# Fitting an antibody to the helices of PdcA

How does an antibody grip a surface where charged and oily side chains sit side by side? This site on the PdcA protein mixes arginine, lysine and acidic residues with leucine, methionine and valine, on helices and a short loop. A binder has to cover the hydrocarbon without burying charges that lack partners.

The target sequence is: MARKYNKLSREALKMLLDGVSRREVKQYLIGKQIGARTAIAVLCRQEMVVLKQRMLGSRQSASSI

The starting antibody Fv is: VH: QVQLVQSGAEVKKPGSSVKVSCKASGGSISENRLSWVRQAPGQGLEWMGWIIADLGLINYAQKFQGRVIITADESSNTAYMELNSLKSEDTAVYYCAKKVVSIVPTSSGIGTKTPYIWGQGTMVTVSS VL: DIVLTQTPLSLPVSLGDQASISCRSSQSLYNELTGNQLHWYLQKPGQSPKLLIYKASNRASGVPDRFSGSGSGTDFTLKISRVEAEDLGVYFCSQDGRLSTVTFGAGTKLELK

The two are predicted to dock like this:
Amino acid sequence: MARKYNKLSREALKMLLDGVSRREVKQYLIGKQIGARTAIAVLCRQEMVVLKQRMLGSRQSASSI
Amino acid sequence: QVQLVQSGAEVKKPGSSVKVSCKASGGSISENRLSWVRQAPGQGLEWMGWIIADLGLINYAQKFQGRVIITADESSNTAYMELNSLKSEDTAVYYCAKKVVSIVPTSSGIGTKTPYIWGQGTMVTVSS
Amino acid sequence: DIVLTQTPLSLPVSLGDQASISCRSSQSLYNELTGNQLHWYLQKPGQSPKLLIYKASNRASGVPDRFSGSGSGTDFTLKISRVEAEDLGVYFCSQDGRLSTVTFGAGTKLELK
Repeated sequence: MARKYNKLSREALKMLLDGVSRREVKQYLIGKQIGARTAIAVLCRQEMVVLKQRMLGSRQSASSI
Repeated sequence: QVQLVQSGAEVKKPGSSVKVSCKASGGSISENRLSWVRQAPGQGLEWMGWIIADLGLINYAQKFQGRVIITADESSNTAYMELNSLKSEDTAVYYCAKKVVSIVPTSSGIGTKTPYIWGQGTMVTVSS
Repeated sequence: DIVLTQTPLSLPVSLGDQASISCRSSQSLYNELTGNQLHWYLQKPGQSPKLLIYKASNRASGVPDRFSGSGSGTDFTLKISRVEAEDLGVYFCSQDGRLSTVTFGAGTKLELK
């Protein structure tokens, strides 16, 4: 159970960093039959990871990673 | 198919501002990254900034920080780029470009396709 | 800042020639989650850029198989196996990795000898 959520979280992060829309990422997670509330929680947590990474990177003007 | 249609050409005086619009059809302006890129006559492409409205994210190129404002209006499905304090070197074609990323299932998990869709460009001429 | 250096800046060819264009990045563009976020565009006079190759090696929809991309990290190459008249124009590489800045190479003009 925890291992499945760790994999889904990593996939969601990959999709967000690739530029997939939050709507499509949400639909993907809901399709994994983890419950809609859990799917939204996974999405929101990974969006926070994206925001944190952007905040650290944007001060340097250029970052590929 | 997503399409981007931009507002018409503009002639501006130095010191004024311009606001270029970019209307999406066949997809949401608020989804995916939408970038503004300009090209001075006979020169290369210069990135100005991007917005991902659904994530509440905006990023400006350092050169334009403080002069450029990028916005999106979901109700009209339109993005805007406003450039203030215009100078003659701001004469360029201004493009909007949308990174439309879709999920592609693979045998090992998730792949993505990344079509980029560009607007037709808007010529902005800054002259006395 | 990530700088993309294209070589050559001008590439004169005859129709039917093989063409090769290099893009070198000042920093690695590889990310273990997303791969190489390096893209190739063709721009013809009076037109918007058109995507040819995304993520270093994937042809965009409708792009002929005479176009191929390769490379990883800092060194990337676009190849055209047999140049046709419709392939003439300016080729740009671009990076847009992670949710950071976007960078363009200066361009390579593919033109007839």

Binder residues carry HC or LC, for heavy or light chain, and are numbered sequentially along each chain. Unlabelled residues belong to the target. All structures and outcomes here are computed predictions, not measurements. Each candidate is compared with the reference, the best design so far.

## 1. HC Glu31 and LC Tyr30

HC Glu31 lies against Ser21 and forms a salt bridge with Arg23, while LC Tyr30 has no steady contact. Aspartate in place of HC Glu31 and serine in place of LC Tyr30: a worse binder, by prediction.

No reliable pose emerges. Aspartate keeps the charge but may be too short for Arg23, though losing the tyrosine could also matter.

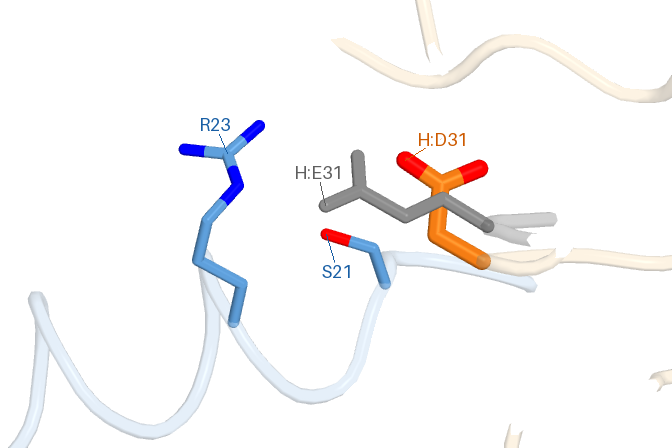
Aspartate in place of HC Glu31 near Ser21 and Arg23, overlaid on the reference pose, with the old side chain gray, the new one orange and target residues blue. The close-ups each come from a single predicted structure, whose polar contacts are dashed; the discussion ignores those that don't recur across predictions.

## 2. HC Asn32 and LC Arg98

HC Asn32 hydrogen-bonds to the backbone of Gly19, and LC Arg98 makes no lasting contact. Think of histidine in place of HC Asn32, with glutamine in place of LC Arg98, as a predicted upgrade to binding. This becomes the reference.

The histidine rests on Val20 and Ser21, and the glutamine grazes Leu17. HC Ile103 gains contact with Tyr28 and a hydrogen bond from its own backbone to Glu24. The ring may cover the target's loop better, or removing a positive charge may suit this arginine-rich site.

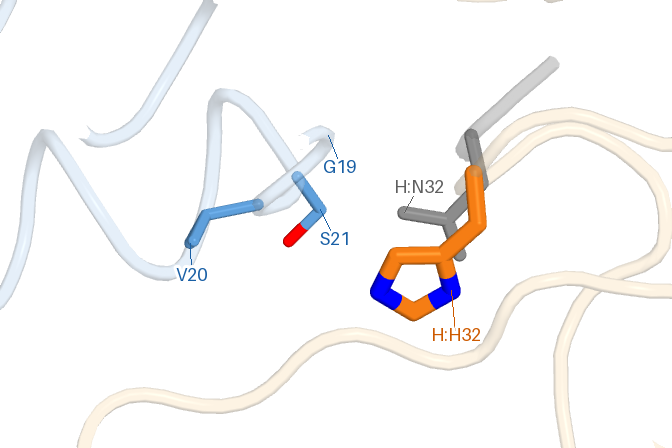
Histidine in place of HC Asn32, with Gly19, Val20 and Ser21.

## 3. HC Thr112 and LC Leu33

HC Thr112 packs against Asp18 and hydrogen-bonds to it. LC Leu33 nestles among Arg10, Leu13 and Lys14. With glutamate in place of HC Thr112 and phenylalanine in place of LC Leu33, interaction is predicted to be strongly disfavoured.

The candidate has no dependable pose. Glutamate would bring negative charge up to Asp18, and phenylalanine may crowd the helix.

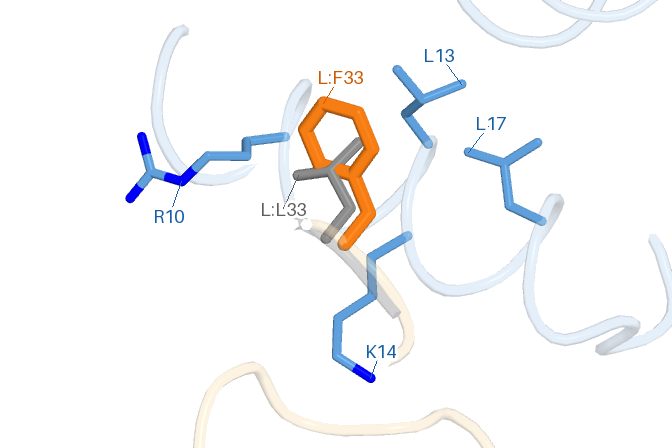
Phenylalanine in place of LC Leu33, overlaid on the reference pose, with Arg10, Leu13, Lys14 and Leu17.

## 4. HC Asp54 and HC Ser102

HC Asp54 only brushes Arg22, as HC Ser102 does Glu24. Given asparagine in place of HC Asp54 and glycine in place of HC Ser102, the candidate is expected to fall far short of the reference.

Its placement is uncertain, and such light contacts hardly explain the loss. Glycine may loosen the third HC loop, or a short neutral side chain may serve Arg22 poorly.

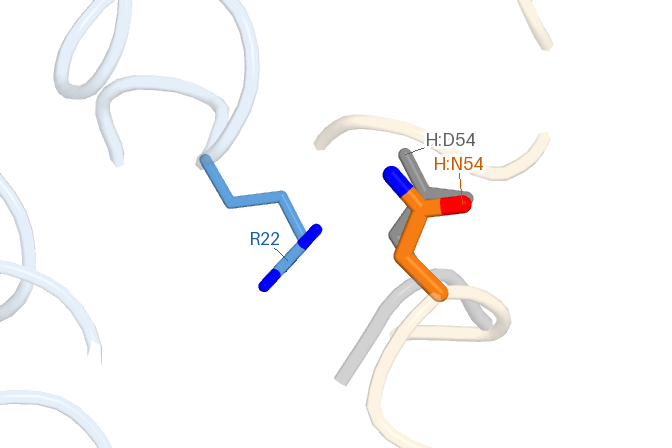
Asparagine in place of HC Asp54, overlaid on the reference pose, beside Arg22.

## 5. HC Leu55 and HC Ile58

HC Leu55 leans on Arg22, and the backbone of HC Ile58 hydrogen-bonds to Arg54. Phenylalanine in place of HC Leu55 and leucine in place of HC Ile58 leave predicted binding about the same, so the reference stays.

The phenylalanine meets Glu47 instead, and HC Ile103 loses its bond to Glu24. The bond to Arg54 survives, plausibly because leucine offers the same backbone.

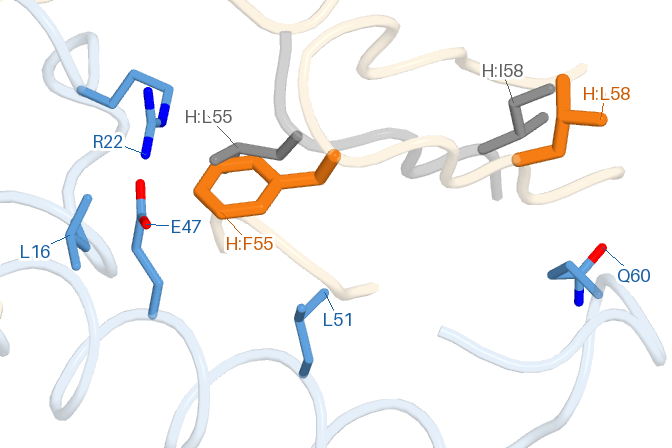
Phenylalanine in place of HC Leu55 and leucine in place of HC Ile58, with target residues including Arg22, Glu47 and Leu51.

## 6. HC Leu55, HC Ile110 and LC Leu33

These residues cover, respectively, Arg22, the Met15 and Tyr28 pair, and the patch around Leu13. Threonine in place of HC Leu55, methionine in place of HC Ile110 and glutamine in place of LC Leu33: a much worse predicted binder.

No convincing pose remains. Threonine and glutamine make nonpolar contacts more polar, which may be the cost, but no change is isolated.

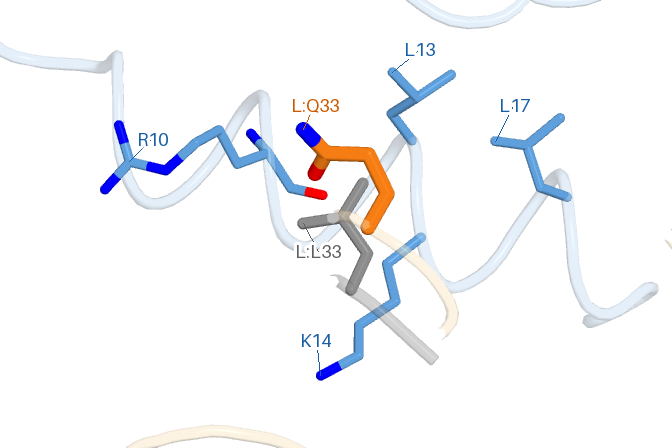
Glutamine in place of LC Leu33, with Arg10, Leu13, Lys14 and Leu17.

## 7. HC Gly109 and LC Leu33

HC Gly109 skims Glu11, while LC Leu33 contacts Arg10, Leu13 and Lys14. Think of alanine in place of HC Gly109, with valine in place of LC Leu33, as a large predicted downgrade.

The pose is unresolved. Valine is nonpolar but may lack leucine's reach, and alanine may restrict a turn that needs glycine.

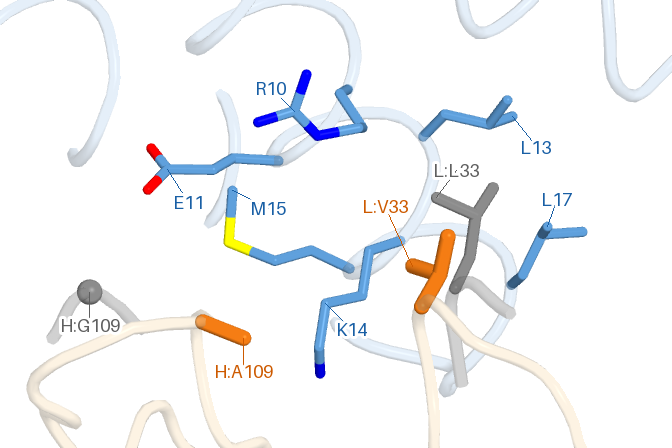
Valine in place of LC Leu33 and alanine in place of HC Gly109, overlaid on the reference pose, near Arg10, Glu11, Leu13 and Lys14.

## 8. HC Asp54 and HC Ser102

These residues sit at the fringes of Arg22 and Glu24, respectively. With glutamate in place of HC Asp54 and threonine in place of HC Ser102, interaction is predicted to be favoured. Both changes enter the reference.

HC Glu54 packs against Arg22, hydrogen-bonding through its own backbone and to the arginine's backbone. The threonine still only grazes Glu24. The contacts suggest that glutamate's extra length helps, although the changes are not separated.

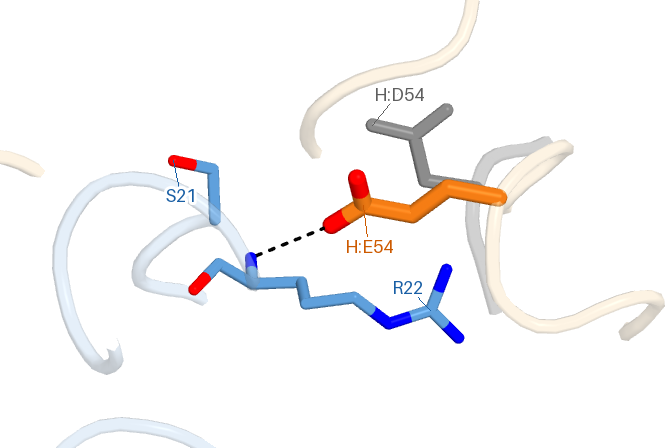
Glutamate in place of HC Asp54, with Ser21 and Arg22.

## 9. HC Glu31, LC Glu32 and LC Leu33

HC Glu31 and LC Glu32 form salt bridges with Arg23 and Arg10, respectively, and LC Leu33 covers Leu13 and Lys14. Given methionine in place of HC Glu31, tyrosine in place of LC Glu32 and glutamate in place of LC Leu33, the candidate is expected to bind far less well than the reference.

It cannot be placed with confidence. Likely costs are removing the arginines' acidic partners and putting a charge against Leu13.

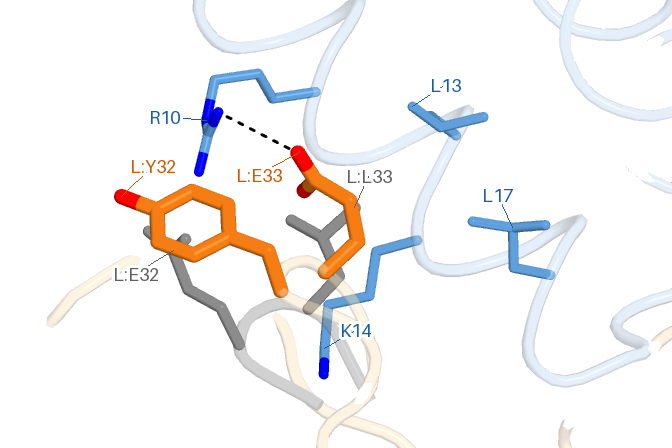
Glutamate in place of LC Leu33 and tyrosine in place of LC Glu32, with Arg10, Leu13, Lys14 and Leu17.

## 10. HC Thr112 and LC Leu99

HC Thr112 hydrogen-bonds to Asp18, and LC Leu99 lightly touches Val50 and Arg54. Alanine in place of HC Thr112 and arginine in place of LC Leu99 make predicted binding much worse.

There is no trustworthy pose. Alanine has no hydroxyl to offer Asp18, and the new arginine may be repelled by Arg54.

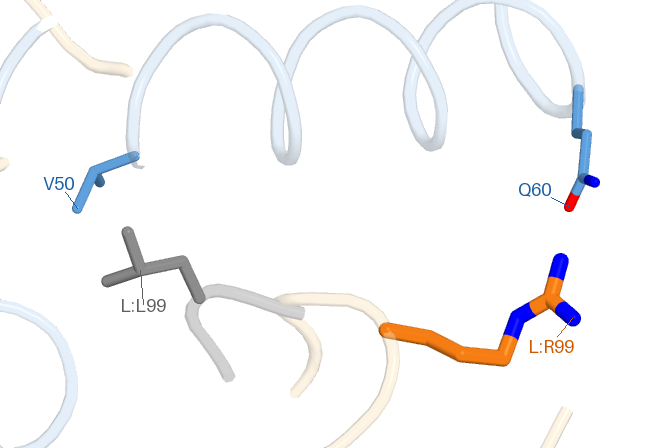
Arginine in place of LC Leu99, overlaid on the reference pose, with Val50 and Gln60.

## 11. HC Glu54 and HC Thr112

HC Glu54 packs and hydrogen-bonds with Arg22, as HC Thr112 does with Asp18. Threonine in place of HC Glu54 and serine in place of HC Thr112: a far worse binder in the prediction.

The pose is again in doubt. Threonine probably lacks glutamate's reach. Serine keeps a hydroxyl but loses the methyl group that may help position it.

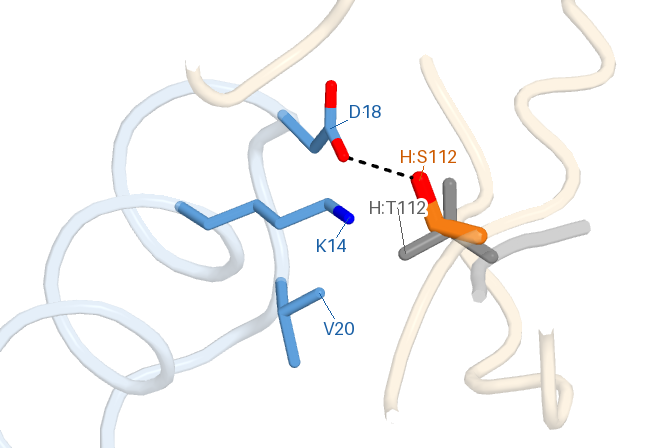
Serine in place of HC Thr112, with Lys14, Asp18 and Val20.

## 12. HC Ile29, HC Pro105 and HC Pro115

None of these residues touches the target consistently. Think of valine in place of HC Ile29, with isoleucine in place of both HC Pro105 and HC Pro115, as a predicted upgrade. The reference takes on all three.

The new residues make no steady contact either, though LC Gln98 now packs against Gly19. Contacts explain little here. Removing the prolines may let the third HC loop settle differently.

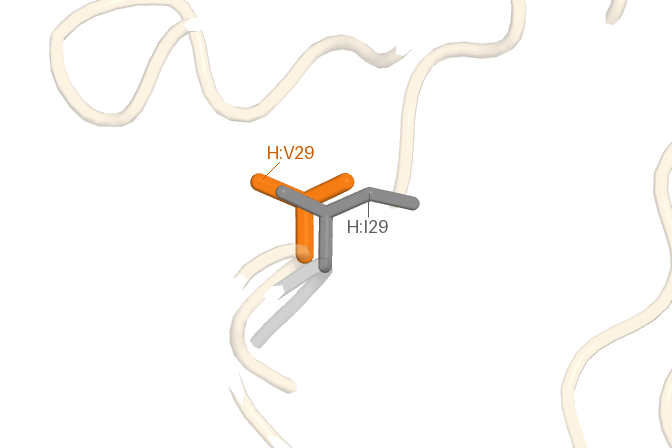
Valine in place of HC Ile29, with no target residue close enough to draw.

## 13. LC Thr34 and LC Leu99

LC Thr34 rests against Leu17 and Asp18, and LC Leu99 against Val50 and Arg54. With histidine in place of LC Thr34 and valine in place of LC Leu99, interaction is predicted to be heavily disfavoured.

The histidine keeps only Asp18, the valine has no steady contact, and LC Leu33 loses Arg10. One side chain seems too bulky and the other too short.

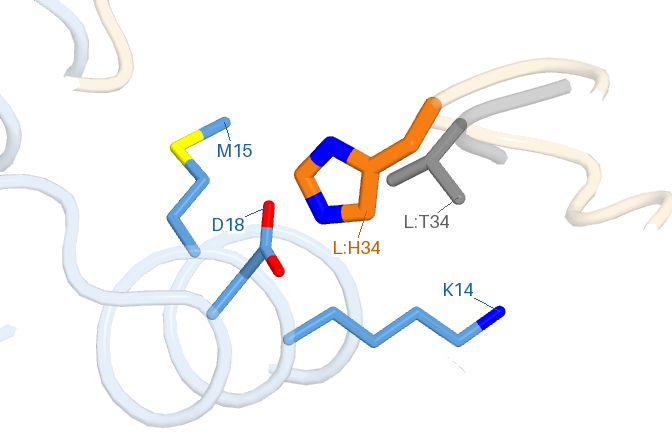
Histidine in place of LC Thr34, with the reference overlaid on the new pose, near Lys14, Met15 and Asp18.

## 14. HC His32 and HC Asn59

HC His32 covers Val20 and Ser21, while HC Asn59 just reaches Arg54. Given threonine in place of HC His32 and tyrosine in place of HC Asn59, the candidate is expected to fall short of the reference.

The threonine keeps only Ser21, and the tyrosine meets Ser58. HC Glu54 loses its bond to the Arg22 backbone, HC Ile58 its bond to Arg54, and LC Gln98 its contact with Gly19. Threonine may be too small, or tyrosine may displace its loop.

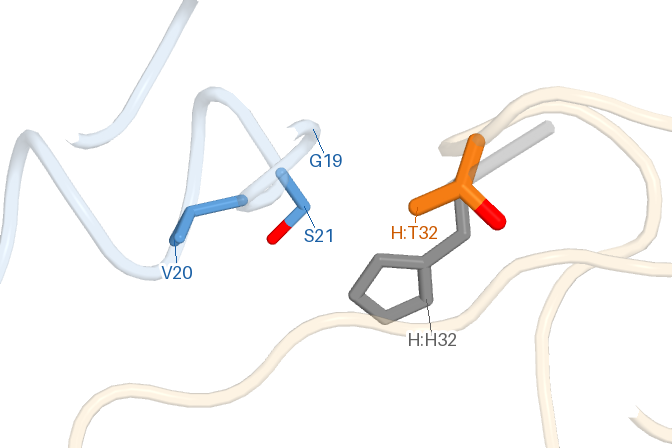
Threonine in place of HC His32, with Gly19, Val20 and Ser21.

## 15. HC Glu54 and HC Ile110

HC Glu54 hydrogen-bonds with Arg22, and HC Ile110 lies against Tyr28. Glutamine in place of HC Glu54 and phenylalanine in place of HC Ile110 make little difference to predicted binding, and neither is kept.

The glutamine merely brushes Arg22, and HC His32 loses Val20. However, the phenylalanine spreads over Glu11, Lys14 and Met15, while HC Ile105 picks up Tyr28. New packing may offset the lost bonds.

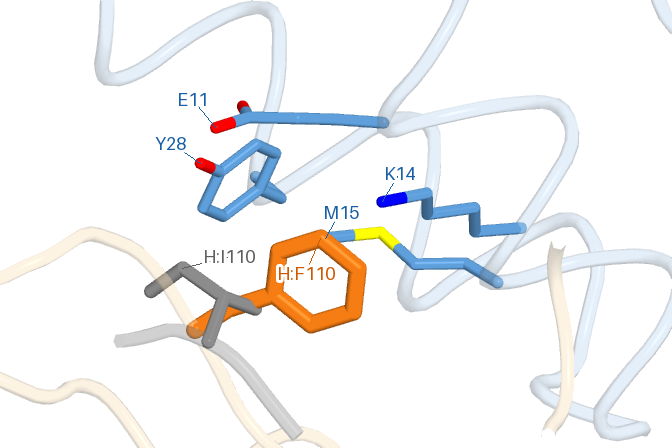
Phenylalanine in place of HC Ile110, with Glu11, Lys14, Met15 and Tyr28.

## 16. HC Leu57 and HC Val101

HC Leu57 packs against Leu51 and Arg54, and HC Val101 against Asp18, Gly19 and Val20. Asparagine in place of HC Leu57 and isoleucine in place of HC Val101: a much poorer predicted binder.

The isoleucine keeps valine's contacts. The asparagine leaves Leu51 and only grazes Arg54, and the HC Ile58 backbone bond disappears. Lost nonpolar packing is therefore the likelier cause.

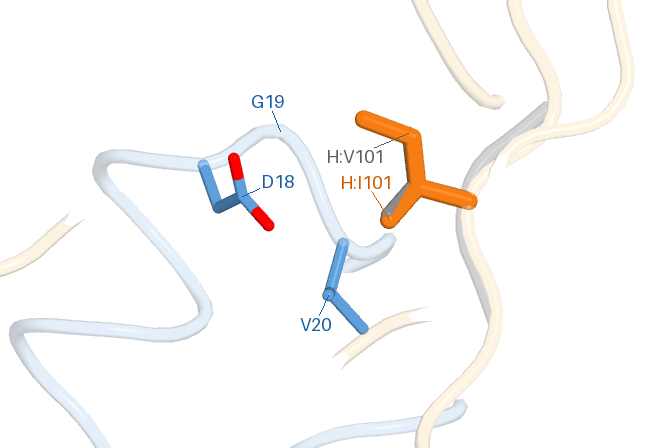
Isoleucine in place of HC Val101, with Asp18, Gly19 and Val20.

## 17. HC Val101, HC Thr112 and LC Leu33

HC Val101 spans Asp18 to Val20, HC Thr112 bonds to Asp18, and LC Leu33 contacts Arg10, Leu13 and Lys14. Think of isoleucine in place of HC Val101, serine in place of HC Thr112 and proline in place of LC Leu33 as a steep predicted downgrade.

The binder shifts. The isoleucine keeps only Val20, the serine loses Asp18, and the proline sits by Glu11, Met15 and Tyr28. HC Arg33 and HC Ile52 gain contacts between Leu17 and Gly19, but HC Leu57 loses Leu51, HC Ile58 loses Arg54 and LC Thr34 loses Leu17. Several anchors appear to give way together.

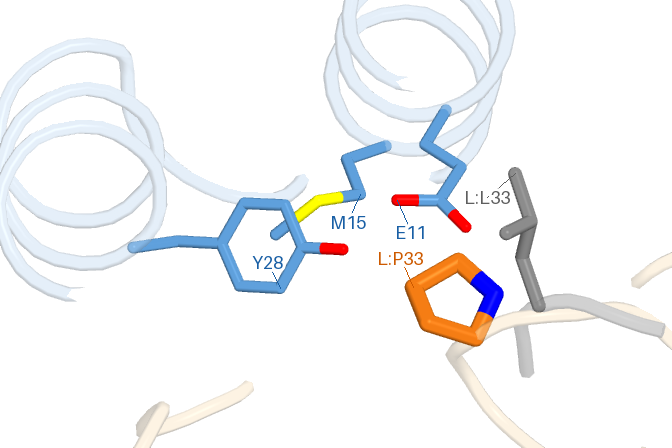
Proline in place of LC Leu33, with the reference overlaid on the new pose, near Glu11, Met15 and Tyr28.

## What the predictions favour

The best design is candidate 12, which also carries the changes from candidates 2 and 8. Its predicted binding is far better than that of the starting design, and its interface is modelled with moderate confidence.

Its sequence is: VH: QVQLVQSGAEVKKPGSSVKVSCKASGGSVSEHRLSWVRQAPGQGLEWMGWIIAELGLINYAQKFQGRVIITADESSNTAYMELNSLKSEDTAVYYCAKKVVTIVITSSGIGTKTIYIWGQGTMVTVSS VL: DIVLTQTPLSLPVSLGDQASISCRSSQSLYNELTGNQLHWYLQKPGQSPKLLIYKASNRASGVPDRFSGSGSGTDFTLKISRVEAEDLGVYFCSQDGQLSTVTFGAGTKLELK

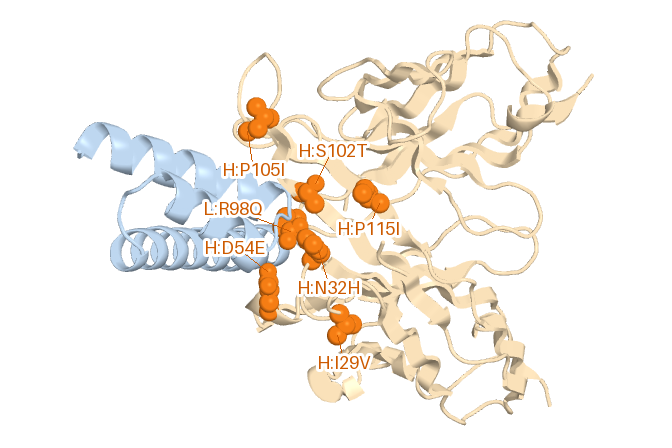
The final complex, with the target pale blue, the binder pale orange and side chains that differ from the start as orange spheres.

Every candidate combines changes, so preferences at single positions remain inferences. At the centre, the predictions favour enclosing Asp18 with HC Thr112, LC Thr34 and a salt bridge from LC Lys55. HC Val101, HC His32 and LC Gln98 cover the neighbouring Leu17 to Ser21 stretch.

Around this, they favour glutamates at HC 31 and LC 32 for salt bridges to Arg23 and Arg10. Glutamate at HC 54 reaches Arg22, although glutamine is tolerated alongside phenylalanine at HC 110. The nonpolar patches suit LC Leu33 at Leu13, HC Leu57 at Leu51, LC Leu99 at Val50 and HC Ile103 across Met15, Val20 and Tyr28. HC 58 contributes its backbone to Arg54.

The predictions argue against shortening these leucines or making them polar, removing the arginines' acidic partners, and adding bulk at LC 34. Above all, they favour keeping LC Leu33 and HC Thr112, since every candidate that replaces either is predicted to bind far worse.